Scientist: An arginine stands out among the prolines and small residues on one helical face of our target, a non-specific lipid-transfer protein from Malvaceae. The binder is a nanobody, and both chains are numbered sequentially, without an antibody scheme.

Target: MGLSWYLGVVGLVVLVSTASSVHGMTCQQALTELSPCGPFLRDMAPSPAAPCCTAVSDVNAAASTTQARRDLCECFEKNASAYGVKPEKAKLLPGLCGVTVPVPIDPTVNCKTIK

Starting nanobody: QVQLVESGGGPVEAGGSLRLSCAASGRNVGYLDIAWFRQAPGKEREFLSVLISDSGSTSIADSVKGRFTMSRDPAKITVYLQMNGLKPEDTAVYYCAAYFLFPLNPALAAKGALDWGQGTQVTVSS

In silico complex, binder last:
């Protein structure tokens, strides 16, 4: 009965054992770039300022791989409540800036569902 | 990307005054909230004050209220801590820290800073 399964454990993908590839923006960099969005995100301004929308576009462009998008999603999820970000404002931000985002700026999203 | 440099510390006699400066540099630094902390030897960093970038409003910890005030230059790249009526127990290293948005609960503030300065020593003799 030799068909079992013992397969081999596959060759684990040798991930990145390399020098770290350049990957887009870190969480600290993204939060620093998005600082102009603070007044809108705290509901202290009625709309995002132009530098905020530039930052949203730049952060979106830097999130070019699935892992980069998930990392930024976790960054926003982890930081929103500590910084007083209003979830409703965060959900509106990409649309108000005219950016189609692959990374939700919505602290209620399950980041593992990001493709 | 953000860099903070404190200055203005030094020795001072009890009852005296000092003004500390925190110079920020980097992209978009004018939008960051800036806070002051201090750390006496063997103690945790203690929150002192924060200036909220968009409103310019400040919040001061009860332990130094009435003696310390914060202000900012018109270019929003340097913040100051004016310390009056200094006491020996004010002896510490004073740090500034930058925030995307300063937390609603100050107890989370030390964990959430984007960057810290290297600190400036204040020594108050009796």
């Amino acid at each position: 009965m030799g068909l079992s399964w013992y397969l081999g454990v596959v060759g684990l993908v040798v991930l990145v054992s390399t020098a770290s590839s350049v990957h887009g923006m870190t969480c600290q960099q993204a939060l620093t770039e998005l600082s102009p969005c603070g007044p809108f995100l705290r509901d202290m301004a009625p709309s995002p300022a132009a530098p905020c929308c530039t930052a949203v576009s730049d952060v979106n462009a830097a999130a070019s791989t699935t892992q980069a998008r998930r990392d930024l999603c976790e960054c926003f999820e982890k930081n929103a409540s500590a910084y007083g970000v209003k979830p409703e404002k965060a959900k509106l931000l990409p649309g108000l800036c005219g950016v189609t985002v692959p990374v939700p700026i919505d602290p209620t999203v399950n980041c593992k569902t990001i493709k | 990307q953000v860099q903070l440099v404190e200055s203005g510390g030094g020795p001072v006699e009890a009852g005296g005054s000092l003004r500390l400066s925190c110079a920020a540099s980097g992209r978009n630094v004018g939008y960051l909230d800036i806070a002051w902390f201090r750390q006496a030897p063997g103690k945790e960093r203690e929150f002192l004050s924060v200036l909220i970038s968009d409103s310019g409003s400040t919040s001061i910890a009860d332990s130094v209220k009435g003696r310390f005030t914060m202000s900012r230059d018109p270019a929003k790249i340097t913040v100051y801590l004016q310390m009056n009526g200094l006491k020996p127990e004010d002896t510490a290293v004073y740090y500034c820290a930058a925030y995307f948005l300063f937390p609603l609960n100050p107890a989370l503030a030390a964990k959430g800073a984007l960057d810290w300065g290297q600190g400036t020593q204040v020594t108050v003799s009796s």

Colleague: That arginine is the target's Arg42. Every structure and outcome here is computed, and none is confirmed by experiment. Each design is compared with the template, the best sequence so far.

Scientist: In the binder's CDR1, Arg27 forms a salt bridge with the target's Glu33. What does R27S do?

Colleague: It is computed to be about neutral, so the template stays. Serine only grazes the target's Thr32 and Glu33, which suggests that this salt bridge adds little.

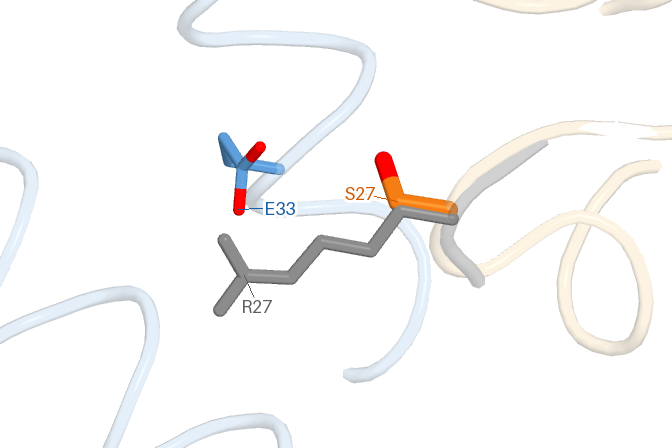
R27S near the target's Glu33, with the old side chain gray, the new one orange and target residues blue. These views use one predicted model apiece and draw its polar contacts as dashes; the text counts only contacts that most of the models share.

Scientist: Also in CDR1, Tyr31 rests against the target's Ser35, Pro36 and Pro51. How about Y31V?

Colleague: That replacement is expected to hurt, and no reliable pose emerges. Aromatic rings stack well on prolines, and valine is probably too small to cover this patch.

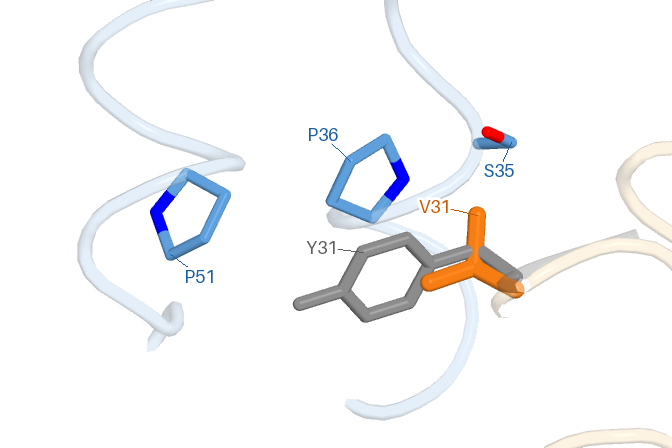
Y31V, overlaid on the template's pose, by the target's Ser35, Pro36 and Pro51.

Scientist: Leu101 in CDR3 lies against the target's Gly38, Arg42 and Tyr83. What happens with L101F?

Colleague: The design is predicted to bind more weakly, with an uncertain placement. A rigid ring may be hard to accommodate between those residues.

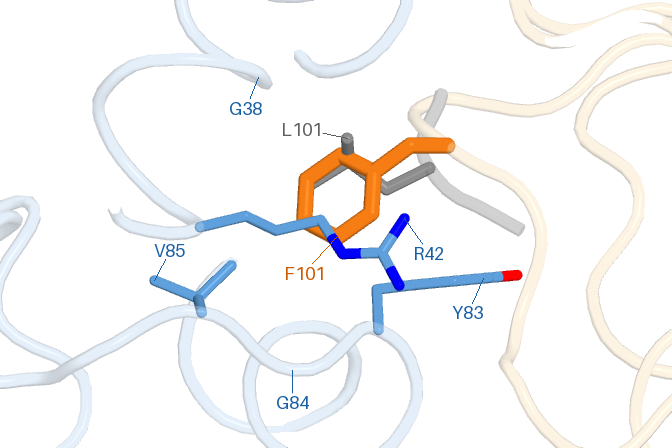
L101F by the target's Gly38, Arg42 and Tyr83.

Scientist: And L101Q, at the same leucine?

Colleague: It is computed to be unfavorable, again without a dependable pose. Glutamine is flexible but still sizable, and its amide may lack partners there.

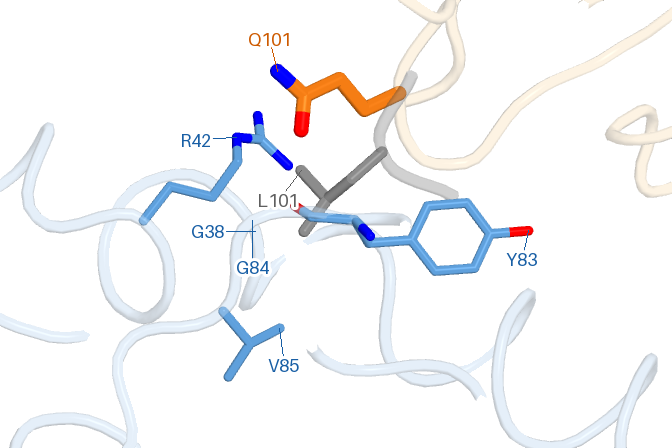
L101Q by the target's Gly38, Arg42 and Tyr83.

Scientist: Back at the binder's Tyr31, over the serine and two prolines, what does Y31E give?

Colleague: A design predicted to bind more weakly, whose position is unresolved. Prolines offer a carboxylate no hydrogen bond, and like valine, glutamate lacks a broad ring.

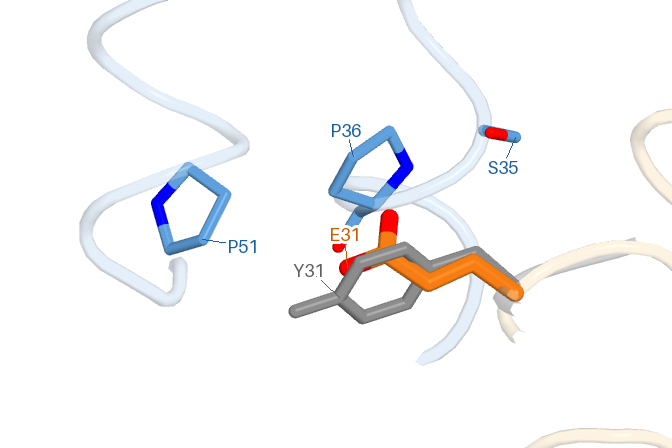
Y31E, overlaid on the template's pose, by the target's Ser35, Pro36 and Pro51.

Scientist: Ile52 in CDR2 brushes the target's Arg42, and Pro103 in CDR3 contacts its Tyr83. What about I52Y with P103T?

Colleague: Together they are expected to hurt, and the complex has no trustworthy arrangement. Tyrosine could crowd the interface, or losing proline could loosen the loop, but the two effects cannot be separated.

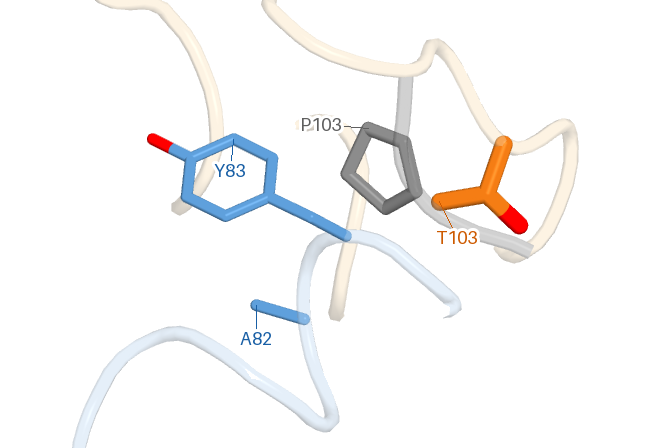
P103T by the target's Ala82 and Tyr83.

Scientist: Asp54 in CDR2 touches the target's Pro39 and Met44, while Leu101 still meets Gly38, Arg42 and Tyr83. How do D54E and L101G fare together?

Colleague: This design is predicted to bind more tightly and becomes the template. Glu54 keeps the same partners, and Gly101 makes little contact. The binder's Phe100 now reaches Gly38 and Tyr83, its Asn28 gains a backbone hydrogen bond with Ser35, and its Pro103 leaves Tyr83. Removing the leucine may let Phe100 settle closer, consistent with the larger replacements at 101, though neither change is isolated.

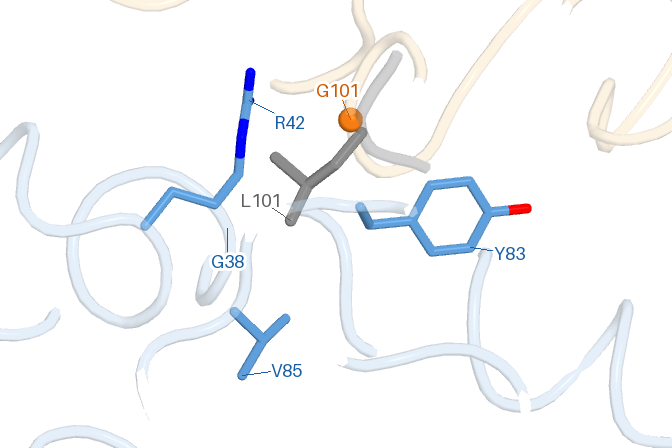
L101G by the target's Gly38, Arg42 and Tyr83.

Scientist: Gly112 in CDR3 makes a backbone hydrogen bond to the target's Tyr83. What is the effect of G112Y?

Colleague: It is computed to be strongly favorable and is carried forward. Tyr112 keeps that bond and packs against the target's Ala82 and Tyr83, probably covering nonpolar surface that glycine leaves bare. The gain comes even though the binder loses Arg27's salt bridge, Asn28's bond to Ser35 and Leu104's contact with Gly84.

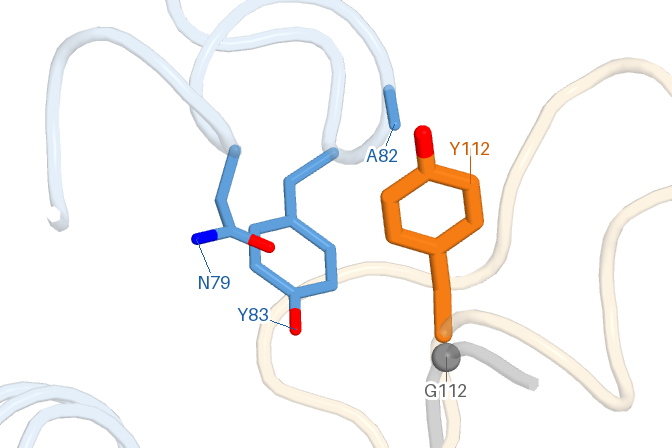
G112Y by the target's Asn79, Ala82 and Tyr83.

Scientist: Further along CDR3, Asp115 hardly reaches the target's Gln28. What about D115Y?

Colleague: It is expected to help, and it joins the template. Tyr115 lies against the target's Gln28 and Thr32 and hydrogen-bonds to Thr32. A long ring with a polar tip seems suited to these uncharged polar residues. Elsewhere, the binder's Arg27 regains its salt bridge and its Ile52 meets the target's Met44.

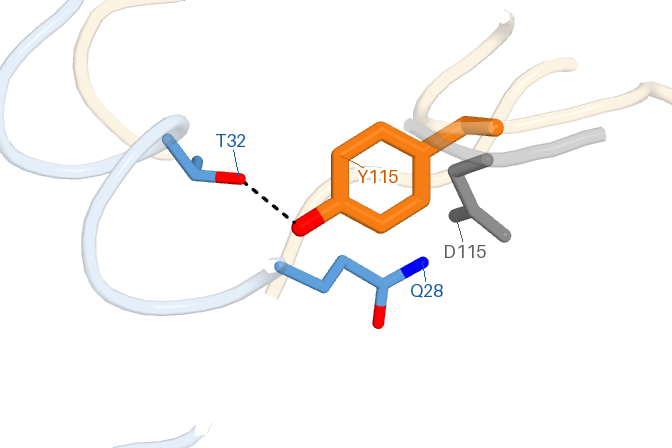
D115Y by the target's Gln28 and Thr32.

Scientist: Asp33 in CDR1 forms a salt bridge with the target's Arg42. What does D33N do?

Colleague: The design is predicted to bind far more weakly, with no credible pose. Asparagine keeps nearly the same shape but drops the charge, so the ion pair is probably an anchor.

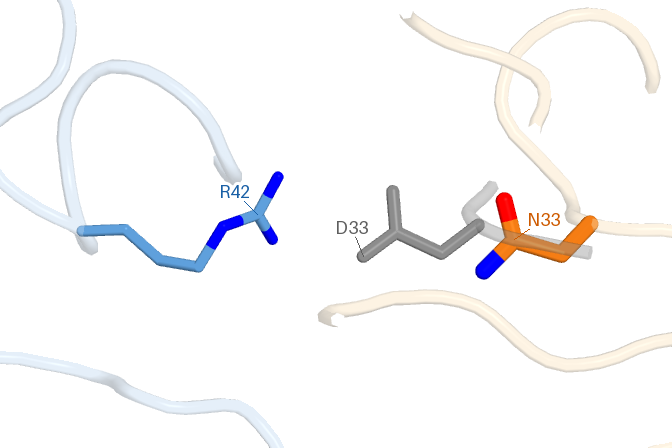
D33N by the target's Arg42.

Scientist: Phe102 in CDR3 just skims that arginine. And F102E?

Colleague: It is computed to be unfavorable. Glu102 only brushes the target's Arg42, Ala82 and Tyr83, forming no salt bridge. The binder gains hydrogen bonds at Asn28 and Leu104 but loses packing at Leu32 and Ile52. The phenylalanine may support the loop's shape, though the contacts don't settle it.

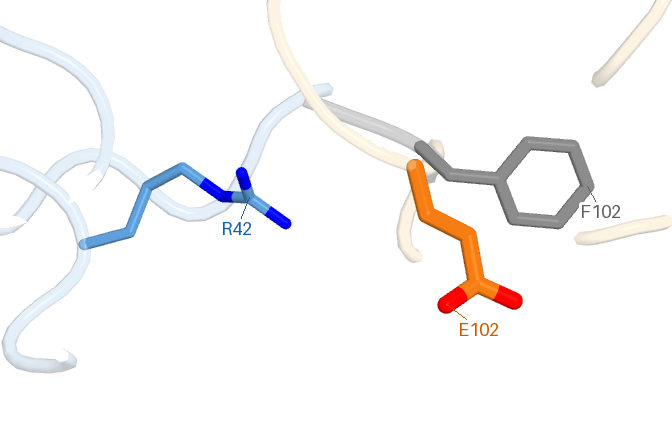
F102E near the target's Arg42.

Scientist: Leu32 in CDR1 sits against the target's Ser35. How does L32A compare?

Colleague: That replacement is expected to hurt. Alanine holds no lasting contact, and the binder's Ile52 parts from Met44. New contacts from its Arg27 and Asn28 to the target's Thr32 apparently cannot make up for leucine's reach.

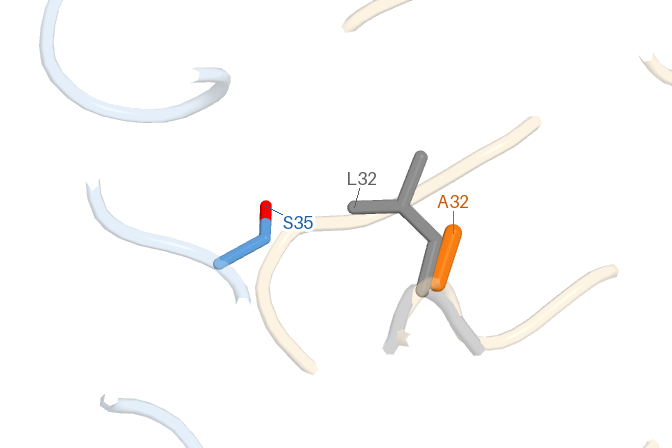
L32A by the target's Ser35.

Scientist: The binder's Tyr115 covers the target's Gln28 and Thr32, with a hydrogen bond to the latter. What happens with Y115G?

Colleague: It is computed to be strongly unfavorable. Glycine scarcely touches Gln28, and the binder's Ile52 loses Met44. Both the packing and the hydrogen bond at 115 vanish, and glycine may also slacken the loop.

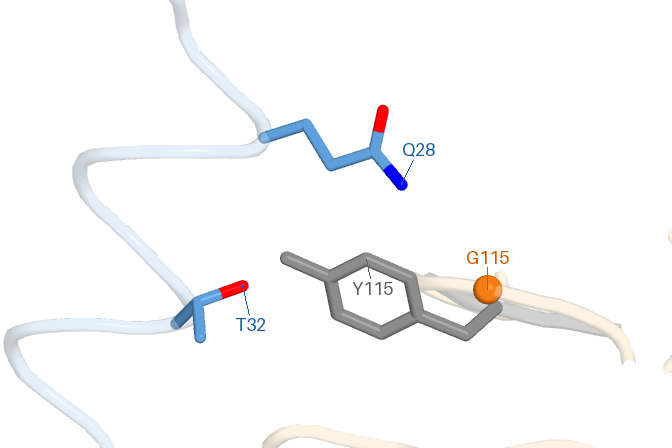
Y115G by the target's Gln28 and Thr32.

Scientist: Asn28 in CDR1 contacts the target's Pro36. What about N28W?

Colleague: Predicted binding is essentially unchanged, so the template keeps asparagine. Tryptophan spreads over the target's Glu33, Pro36 and Pro51, and the contacts don't explain why that wider coverage earns nothing.

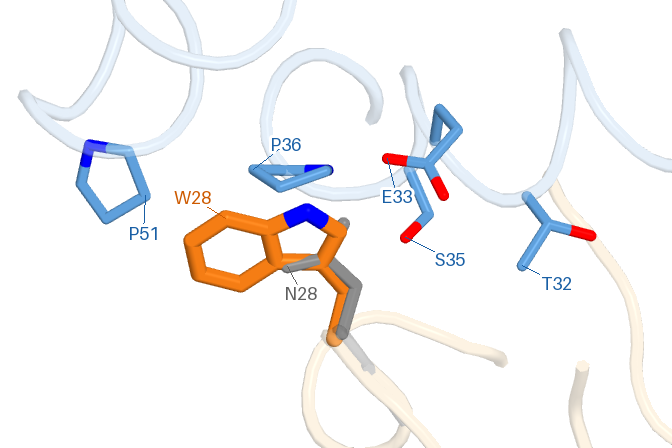
N28W by the target's Glu33, Pro36 and Pro51.

Scientist: Returning to the binder's Tyr115, on Gln28 and Thr32, what does Y115N give?

Colleague: A design predicted to bind more weakly. Asparagine can form hydrogen bonds, but here it makes only glancing contact with Gln28. Like aspartate and glycine, it seems too short to reach Thr32.

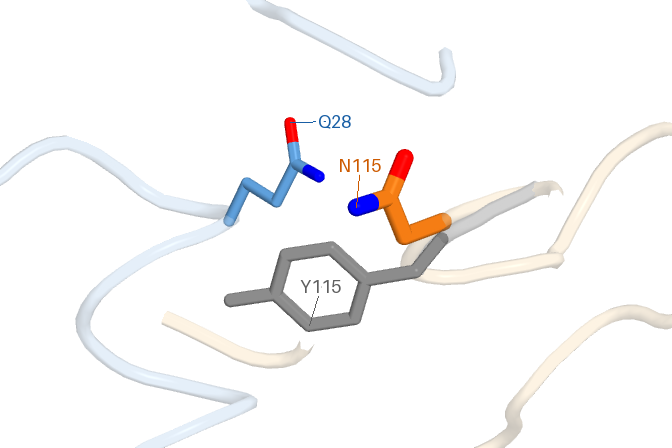
Y115N by the target's Gln28.

Scientist: The binder's Asp33 pairs with Arg42, and its Gly101 lightly touches the target's Arg42, Ala82 and Tyr83. How about D33E with G101F?

Colleague: The pair is expected to hurt badly. Glu33 keeps no steady contact despite its charge, while Phe101 presses on Gly38, Arg42 and Tyr83. The binder's Phe100 loses Gly38, and its Leu32 and Ile52 lose their partners, although Asn28 and Leu104 gain contacts. The ring may wedge the surfaces apart, or glutamate may be too long for the salt bridge. Either could be responsible.

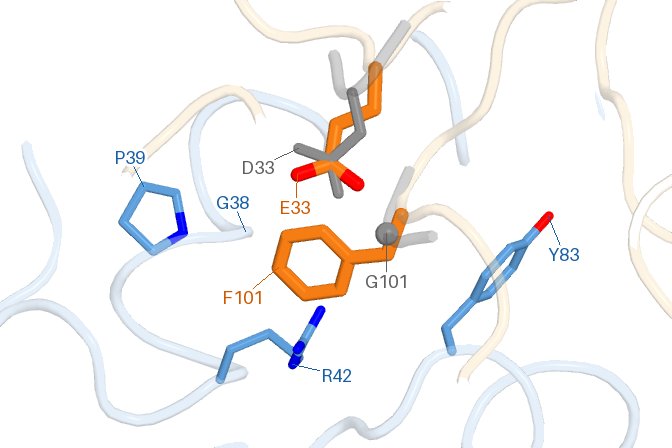
D33E and G101F by the target's Gly38, Pro39, Arg42 and Tyr83.

Scientist: In this template, Tyr31 rests on the target's Ser35, Pro36 and Pro39. Tyr112 lies against its Asn79, Ala82 and Tyr83 and keeps the backbone bond. What do Y31I and Y112V do together?

Colleague: The design is predicted to bind much more weakly, and its pose is unreliable. Both flat rings give way to smaller branched side chains, which probably cover less surface. That fits the earlier results at both positions, but each one's share is unknown.

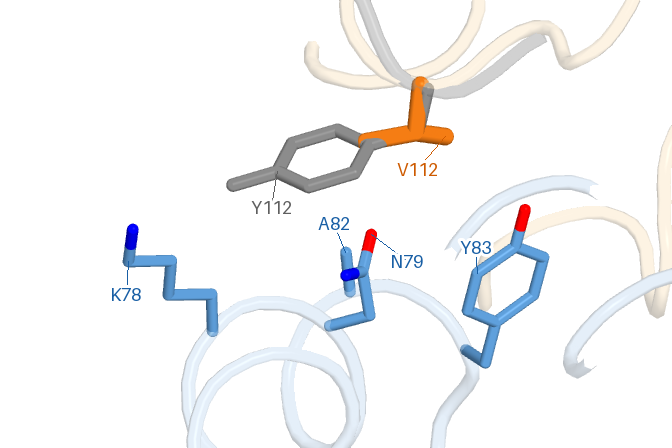
Y112V by the target's Asn79, Ala82 and Tyr83.

Scientist: Pro103 in CDR3 now only grazes the target's Ala82. What is the outcome of P103L?

Colleague: It is computed to be unfavorable, even though leucine packs against the target's Ala82, Tyr83 and Gly84. Proline's restraint on the loop may be worth more than those contacts, which would also fit the design containing P103T.

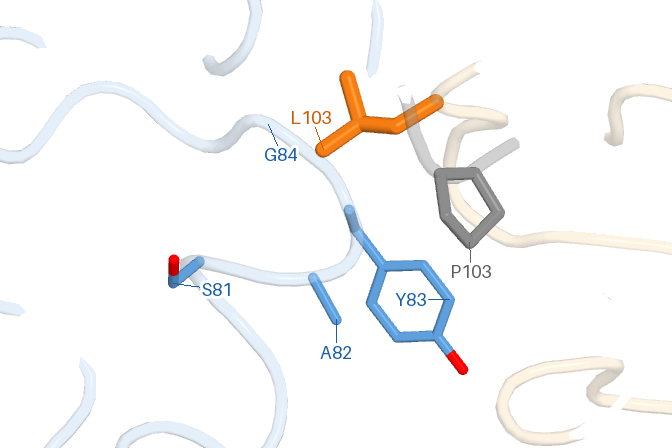
P103L by the target's Ala82, Tyr83 and Gly84.

Scientist: Which design is best overall?

Colleague: The one carrying D54E, L101G, G112Y and D115Y. It is predicted to bind far more tightly than the start, with a confidently modelled interface.

Its sequence: QVQLVESGGGPVEAGGSLRLSCAASGRNVGYLDIAWFRQAPGKEREFLSVLISESGSTSIADSVKGRFTMSRDPAKITVYLQMNGLKPEDTAVYYCAAYFGFPLNPALAAKYALYWGQGTQVTVSS

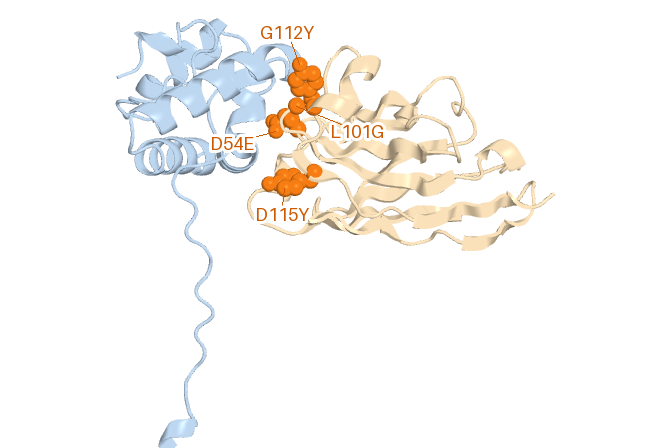
The final complex, with the target pale blue, the binder pale orange and the side chains that differ from the start as orange spheres.

Scientist: So what does this target want from a binder?

Colleague: The predictions favor aspartate at binder position 33, paired with the target's Arg42, and three tyrosines: Tyr31 on the proline patch, Tyr112 against Ala82 and Tyr83, and Tyr115 reaching Gln28 and Thr32. They also favor keeping Leu32 against Ser35, along with Phe102 and Pro103, which may shape CDR3. Glycine at 101 and glutamate at 54 are favored as a pair, possibly because glycine leaves room for Phe100. That phenylalanine and Leu114 both contact the target's Leu31, though neither is varied here.

Binder positions 27 and 28 appear tolerant, so a salt bridge or extra packing does not count equally everywhere. The predictions argue against removing the charge at 33, shrinking the tyrosines or Leu32, putting bulk at 101, and trading Pro103 for more contact.